Interface mutations in a minibinder against macrophage migration inhibitory factor

The target is macrophage migration inhibitory factor (MIF) from Limosilactobacillus: MPFIMSRVNIKISKNKELMLKKRLGLAIANVPGKSEKVLMVGFQDNYPLYLRGNGNEPLAYIEVSIFGTESHTGYEGLNTDITKAFYDILGIQPDHLYIKYDDISSWGVQGEYIDRRDYL

The starting design is a helical minibinder of 66 residues: VPKDLSLAQVIRRMKSIVKRARTADAAQRRELLAEMRETFRRADLSPKEEEKIFDLYIDRLFADPD

Computed backbone of the complex, before any changes:
């Protein structure tokens, strides 16, 4: 189960937010066994960000949390697709964007608590 | 613990589990999760093979039907 949280220092219009949501849903499919069907996405716009001490240009910090993967198969494609989505839709340059990938060992989903260590 | 399940047997069990998950209620899903744990406990697979199979199938226990 993946969660993608995006913080940007510019305003996101509702239309652009929906376009990003769709692109992120396509992007997560790069990871085997992951799809938009179990993806949660969140957005926070007008969020103060500084890169190299500068906040005057469009910036993004994106957090990708994925339960159930440590092989990182498809993460290069996922990274490329997220980077391109933010460039195409918001004009955020690839060198103005950080993406963090967290491997999550336990997840609450549909009222169930799941720990990978109970299976592996 | 006996590791008596081949790769083919593990995949067959996972496919059966995810098929039954499509119509499972909460109690039935807990039973399917227990079957999944049992399957990995008995799997004659490397740790990396087990991780790949878990990663391929775990989300499908919670995905919408269709």
């Amino acid at each position: 189960m993946p969660f993608i949280m995006s913080r940007v220092n510019i305003k996101i219009s509702k239309n652009k937010e929906l376009m990003l949501k769709k692109r992120l849903g396509l992007a997560i499919a790069n990871v085997p066994g992951k799809s938009e069907k179990v993806l949660m996405v969140g957005f926070q716009d007008n969020y103060p960000l500084y890169l190299r001490g500068n906040g005057n240009e469009p910036l993004a910090y994106i957090e990708v949390s994925i339960f159930g993967t440590e092989s990182h198969t498809g993460y290069e494609g996922l990274n490329t697709d997220i980077t391109k989505a933010f460039y195409d839709i918001l004009g955020i340059q690839p060198d103005h964007l950080y993406i963090k990938y967290d491997d999550i060992s336990s997840w609450g989903v549909q009222g169930e608590y799941i720990d990978r260590r109970d299976y592996l | 613990v006996p590791k008596d399940l081949s790769l083919a047997q593990v995949i067959r069990r996972m496919k059966s589990i995810v098929k039954r998950a499509r119509t499972a209620d909460a109690a039935q899903r807990r039973e399917l999760l227990a079957e999944m744990r049992e399957t990995f406990r008995r799997a004659d697979l490397s740790p990396k093979e087990e991780e790949k199979i878990f990663d391929l199938y775990i989300d499908r226990l919670f995905a919408d039907p269709d």

The site on MIF combines strand residues, including Met1, Phe67, Glu112 and Ile114, with loops around Lys34 and Thr69 and a helical segment bearing Arg116, Asp118 and Tyr119. The binder meets this surface with helices 2 and 3. All structures and binding effects described here come from prediction rather than measurement, and are best read as plausible estimates. Every mutation lies in the binder, and each mutant is compared with the parent sequence, meaning the best design up to that point.

1. P47R+E51A alters helix 3, where Pro47 has no stable contact with MIF and Glu51 lies near the similarly charged Glu70 of the target. The mutant is predicted to bind more tightly and becomes the parent sequence. Ala51 rests against MIF Thr69, while Arg47 finds no lasting partner. Relief of charge repulsion is a plausible reason, although the two mutations are not tested separately.

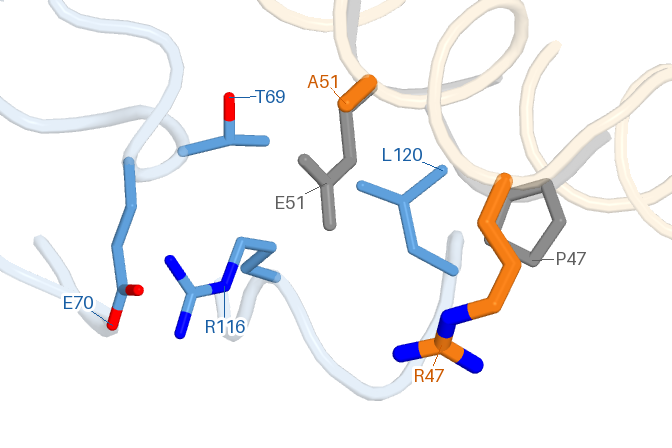
P47R+E51A near MIF Thr69, Glu70, Arg116 and Leu120, with old side chains in gray, new ones in orange and target residues in blue. In every panel, a dashed line is a polar contact in that particular model; a bond that most other predictions lack is treated as absent in the text.

2. D64G removes a loop side chain that only grazes MIF Lys37. The predicted effect is positive, and the mutation is carried forward. Gly64 makes no persistent contact, but the binder's Arg47 now forms a salt bridge with MIF Glu70 and touches Leu120, while approaching the positive Arg116. Binder Phe40 and Phe54 lose contact with MIF Leu120, and binder Asp55 loses a hydrogen bond to MIF Thr69. These mixed changes suggest an indirect benefit without clearly explaining it.

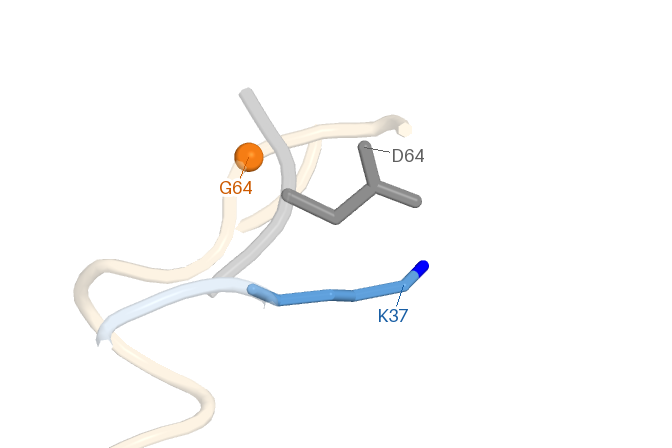
D64G beside MIF Lys37.

3. L33N+D59W changes both contacting helices. In helix 2, Leu33 lies against MIF Glu112 and Ile114. In helix 3, Asp59 sits among MIF Met1, Lys34 and Val38, with a hydrogen bond to the Met1 backbone and a salt bridge to Lys34. The modelled interface deteriorates sharply, and the parent sequence stands. Asn33 hydrogen-bonds to MIF Tyr119, while Trp59 bonds to the target's Gly33 backbone and touches Val38. The Lys34 salt bridge disappears, as do those made by binder Arg30 and Arg47. Lost charge pairing probably contributes, but neither mutation can be blamed alone.

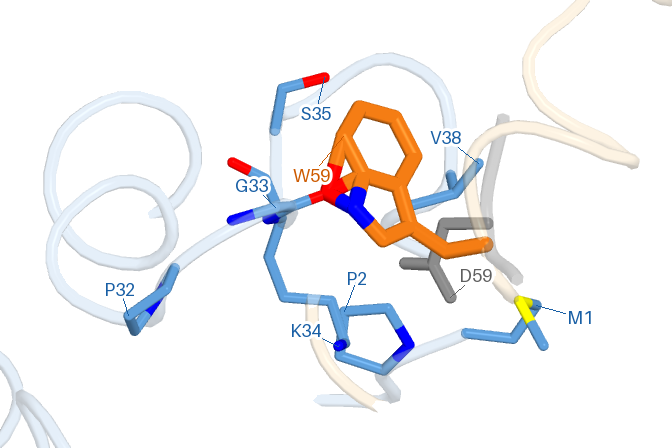
D59W among MIF Met1, Gly33, Lys34 and Val38.

4. E50I replaces a helix 3 glutamate that makes only marginal contact with MIF Leu120. It is predicted to stabilize the complex and joins the parent sequence. Ile50 settles against that leucine, although binder Phe62 loses contact with MIF Glu112. A branched hydrocarbon presumably suits a nonpolar neighbour better than a carboxylate, which prefers to remain hydrated.

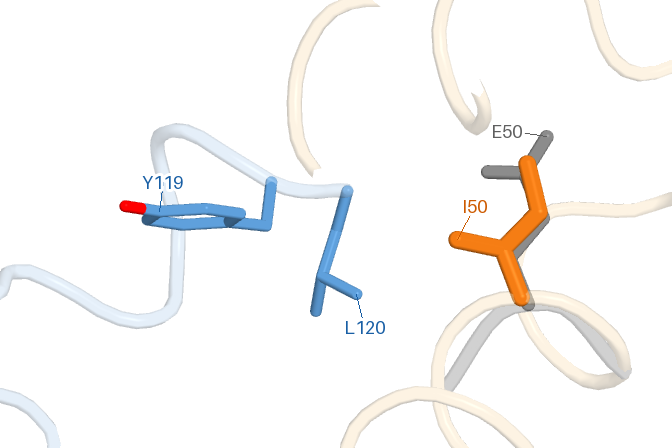
E50I beside MIF Tyr119 and Leu120.

5. L33I exchanges the helix 2 leucine touching MIF Glu112 and Ile114 for its isomer. Predicted binding is essentially unchanged, and the mutation is not kept. Ile33 has the same partners, suggesting that either branching pattern fits. Nearby, binder Arg37 trades packing against MIF Asp118 for a salt bridge, and binder Arg30 loses its packing against MIF Glu112.

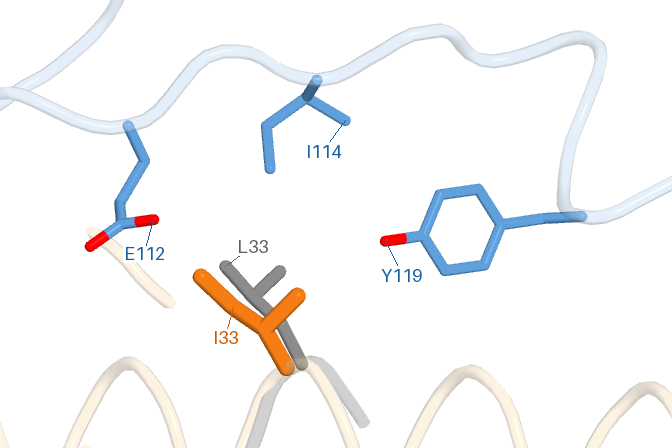
L33I with MIF Glu112, Ile114 and Tyr119.

6. F40G+R47K affects Phe40 in helix 2, which leans on MIF Tyr119, and Arg47 in helix 3, which pairs with MIF Glu70 and touches Leu120 close to Arg116. This mutant is predicted to bind more weakly and is set aside. Gly40 scarcely reaches the tyrosine, and Lys47 holds no regular contact despite retaining the charge, though binder Leu33 now meets MIF Tyr119. The missing ring, the lost salt bridge or glycine's low helix propensity could each contribute.

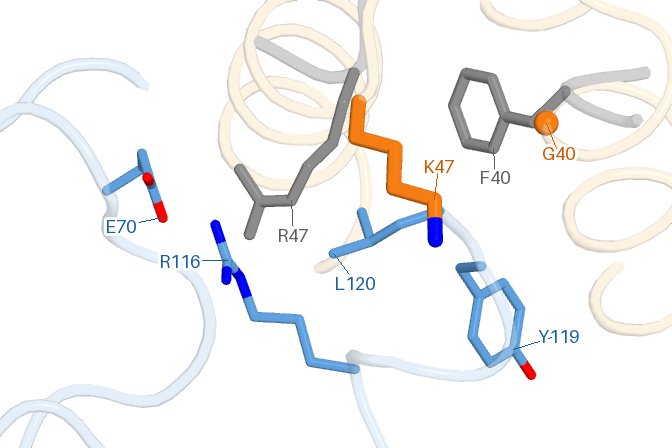
F40G+R47K with MIF Glu70, Arg116, Tyr119 and Leu120.

7. D59V substitutes valine for the helix 3 aspartate that bonds to the target's Met1 backbone and Lys34 side chain. The mutation is predicted to destabilize the complex severely and is dropped. Val59 still fits against MIF Met1, Lys34 and Val38, but makes neither polar interaction. Elsewhere, binder Ile58 gains contact with MIF Phe67, and binder Ala63 leaves MIF Lys37. Filling the space at position 59 appears insufficient.

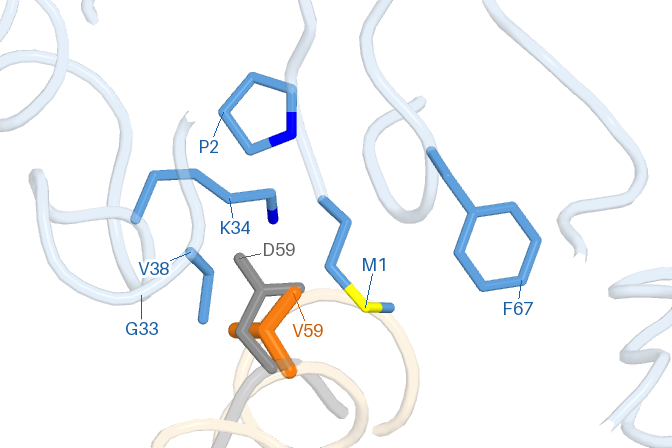
D59V among MIF Met1, Lys34, Val38 and Phe67.

8. R37Y replaces a helix 2 arginine that lies along MIF Asp118 and Tyr119 and hydrogen-bonds to the latter. The predicted effect is neutral, so arginine stays. Tyr37 touches both residues without the hydrogen bond, which suggests that this bond adds little or that the ring compensates for it.

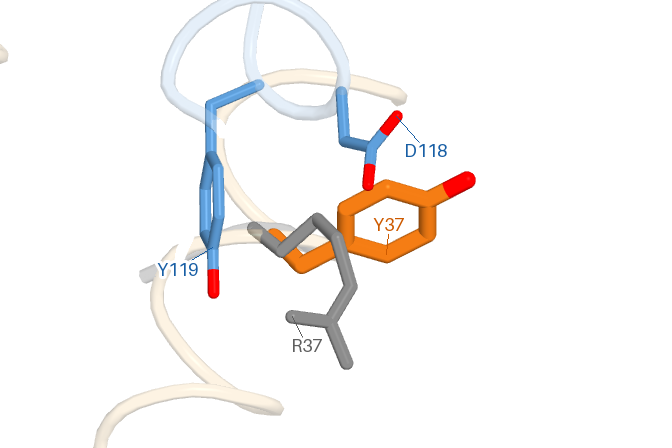
R37Y beside MIF Asp118 and Tyr119.

9. F40L puts an aliphatic side chain in place of the helix 2 ring that contacts MIF Tyr119. The mutant is predicted to bind about as tightly as the parent sequence, which is retained. Leu40 preserves the contact, so hydrophobic bulk seems sufficient here without aromaticity.

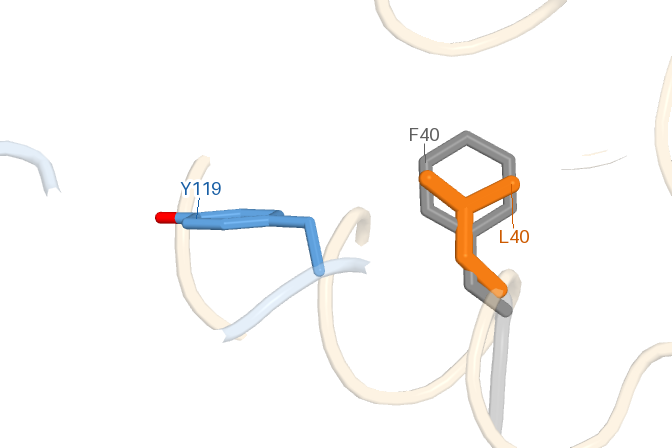
F40L next to MIF Tyr119.

10. D4T changes a loop residue near the binder's amino terminus that has no sustained contact with MIF. The modelled interface is comparable, and the mutation is not adopted. Thr4 is equally unengaged, as expected for a position away from the site.

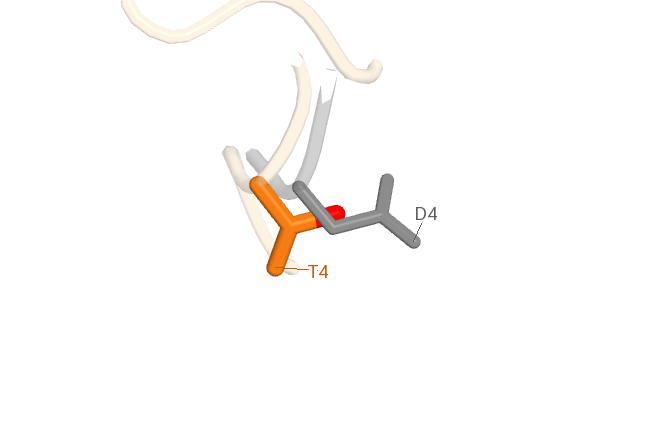
D4T, with no target residue near enough to be drawn.

11. D55V+I58W alters the middle of helix 3. Asp55 lies against MIF Gly68 and Thr69, hydrogen-bonds to the backbone of Thr69 and Glu70, and forms a salt bridge with Arg116. Binder Ile58 only brushes MIF Met1, Phe67 and their surroundings. The predicted effect is strongly negative, and neither mutation is kept. Trp58 fits against MIF Met1, Phe67, Val109 and Ile114, while Val55 stays by the loop without the polar bonds. Binder Arg29, Arg47 and Phe54 also lose contacts. Removing the aspartate may outweigh any added packing, but the tryptophan's own effect is unresolved.

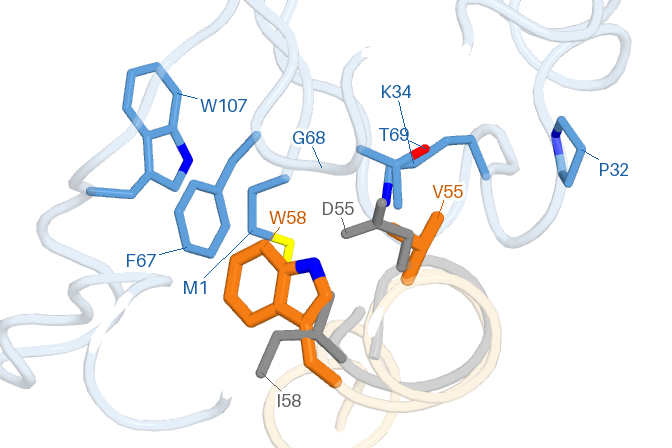
D55V+I58W with MIF Met1, Phe67, Gly68 and Thr69.

12. D59N converts the carboxylate facing MIF Met1 and Lys34 into a neutral amide of similar size. The mutant is predicted to bind far more weakly, leaving the parent sequence in place. Asn59 retains the packing and the Met1 hydrogen bond, and adds a bond to the target's Phe67 backbone, but the salt bridge is gone. Binder Asp55 also comes near the negative Glu70 of MIF. Since valine and tryptophan likewise forfeit the pairing with Lys34, negative charge is the likely requirement.

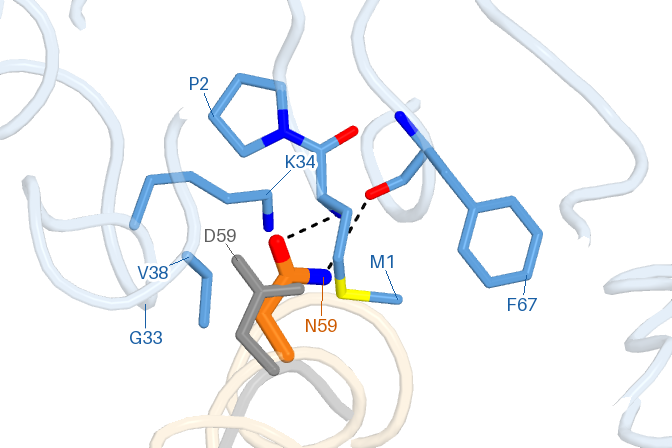
D59N with MIF Met1, Lys34, Val38 and Phe67.

13. D55I changes only the aspartate that links the target's Thr69 and Glu70 backbone with Arg116. The modelled interface deteriorates greatly, and the mutant is discarded. Ile55 still touches MIF Gly68 and Thr69, but cannot accept hydrogen bonds or balance the arginine's charge. This single mutation supports the inference that lost polar bonds also penalize the mutant containing valine here.

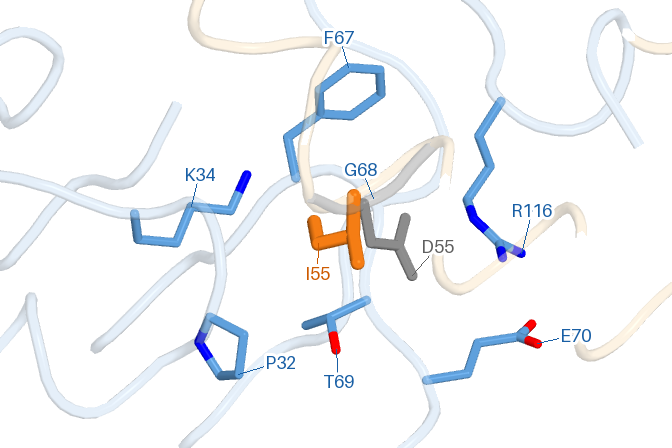
D55I near MIF Gly68, Thr69, Glu70 and Arg116.

14. D55H introduces a polar ring where aspartate engages the same MIF loop and Arg116. It is predicted to destabilize the complex markedly and is not retained. His55 hydrogen-bonds to the backbone of MIF Pro32 and contacts Lys34, Gly68 and Thr69. A bond to a different partner apparently cannot replace the carboxylate's original network.

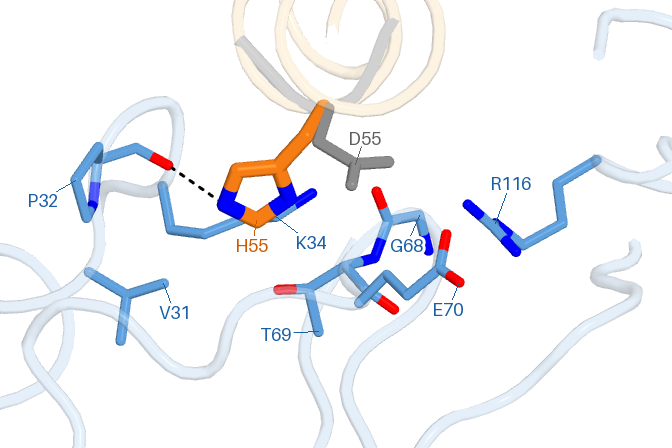
D55H among MIF Pro32, Lys34, Gly68, Thr69 and Arg116.

15. R47N+D55W replaces the helix 3 residues that form salt bridges with MIF Glu70 and Arg116, respectively. Much weaker binding is predicted, so the parent sequence remains. Asn47 only skims MIF Leu120. Trp55 spreads over MIF Val31, Pro32, Lys34 and Ile66 through Thr69, and bonds to the Pro32 backbone. Broad contact seems a poor substitute for the aspartate's polar bonds, although the loss of Arg47 may share the cost.

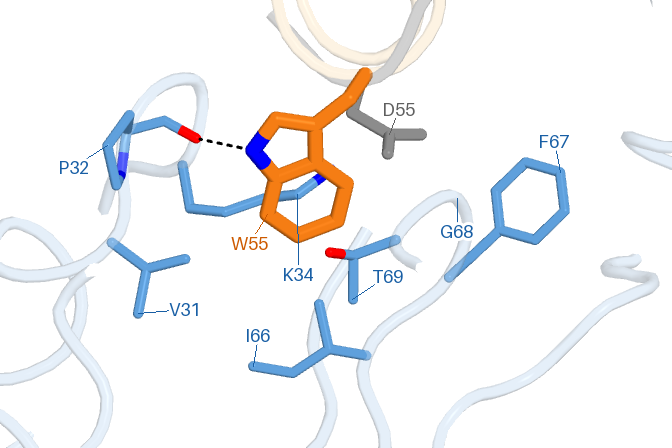
D55W with MIF Val31, Pro32, Lys34 and Ile66 through Thr69.

16. V18A+A27G trims Val18 in helix 1 and Ala27 in helix 2, neither of which consistently meets MIF. The predicted stability of the complex is about the same, and the mutations are not carried forward. Ala18 and Gly27 also remain unengaged, which probably explains the tolerance.

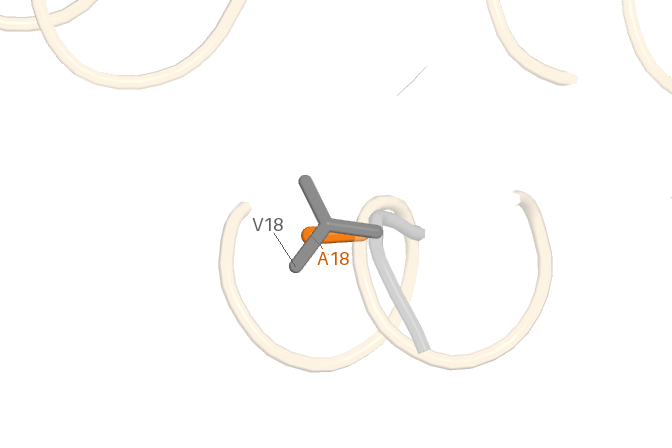
V18A, with no target residue close enough to be shown.

The best design overall carries P47R+E50I+E51A+D64G. It has a confidently modelled interface and is predicted to bind far more tightly than the starting design.

Its sequence is: VPKDLSLAQVIRRMKSIVKRARTADAAQRRELLAEMRETFRRADLSRKEIAKIFDLYIDRLFAGPD

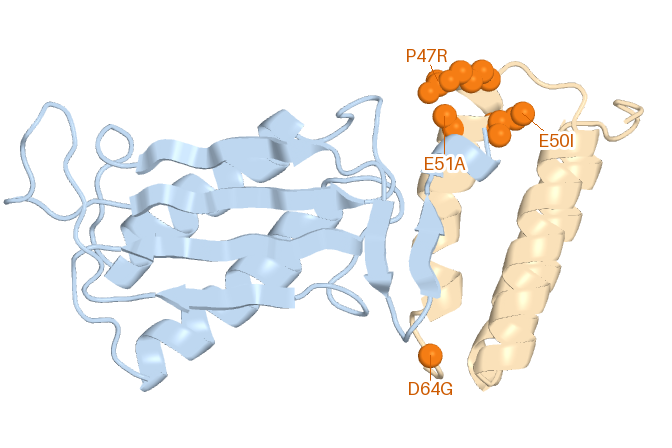
The whole final complex, with MIF in pale blue, the binder in pale orange and side chains that differ from the start as orange spheres.

Above all, the predictions favor aspartate at binder positions 55 and 59. Each combines backbone hydrogen bonding with a salt bridge: Asp55 to the target's Thr69 and Glu70 backbone and Arg116, and Asp59 to its Met1 backbone and Lys34. Around them, binder Phe54 covers MIF Phe67 and Tyr119, and binder Phe62 covers MIF Met1, Val109 and Ile114, though neither position is varied here.

The predictions also favor a hydrophobic residue at binder position 50 against MIF Leu120, glycine at 64, and arginine at 47 together with alanine at 51. Helix 2 appears more permissive, accepting leucine or isoleucine at 33, arginine or tyrosine at 37, and phenylalanine or leucine at 40. They argue against glycine at 40 combined with lysine at 47, probably against glutamate at 51 near MIF Glu70, and most strongly against exchanging either central aspartate for an uncharged side chain, however much packing it adds.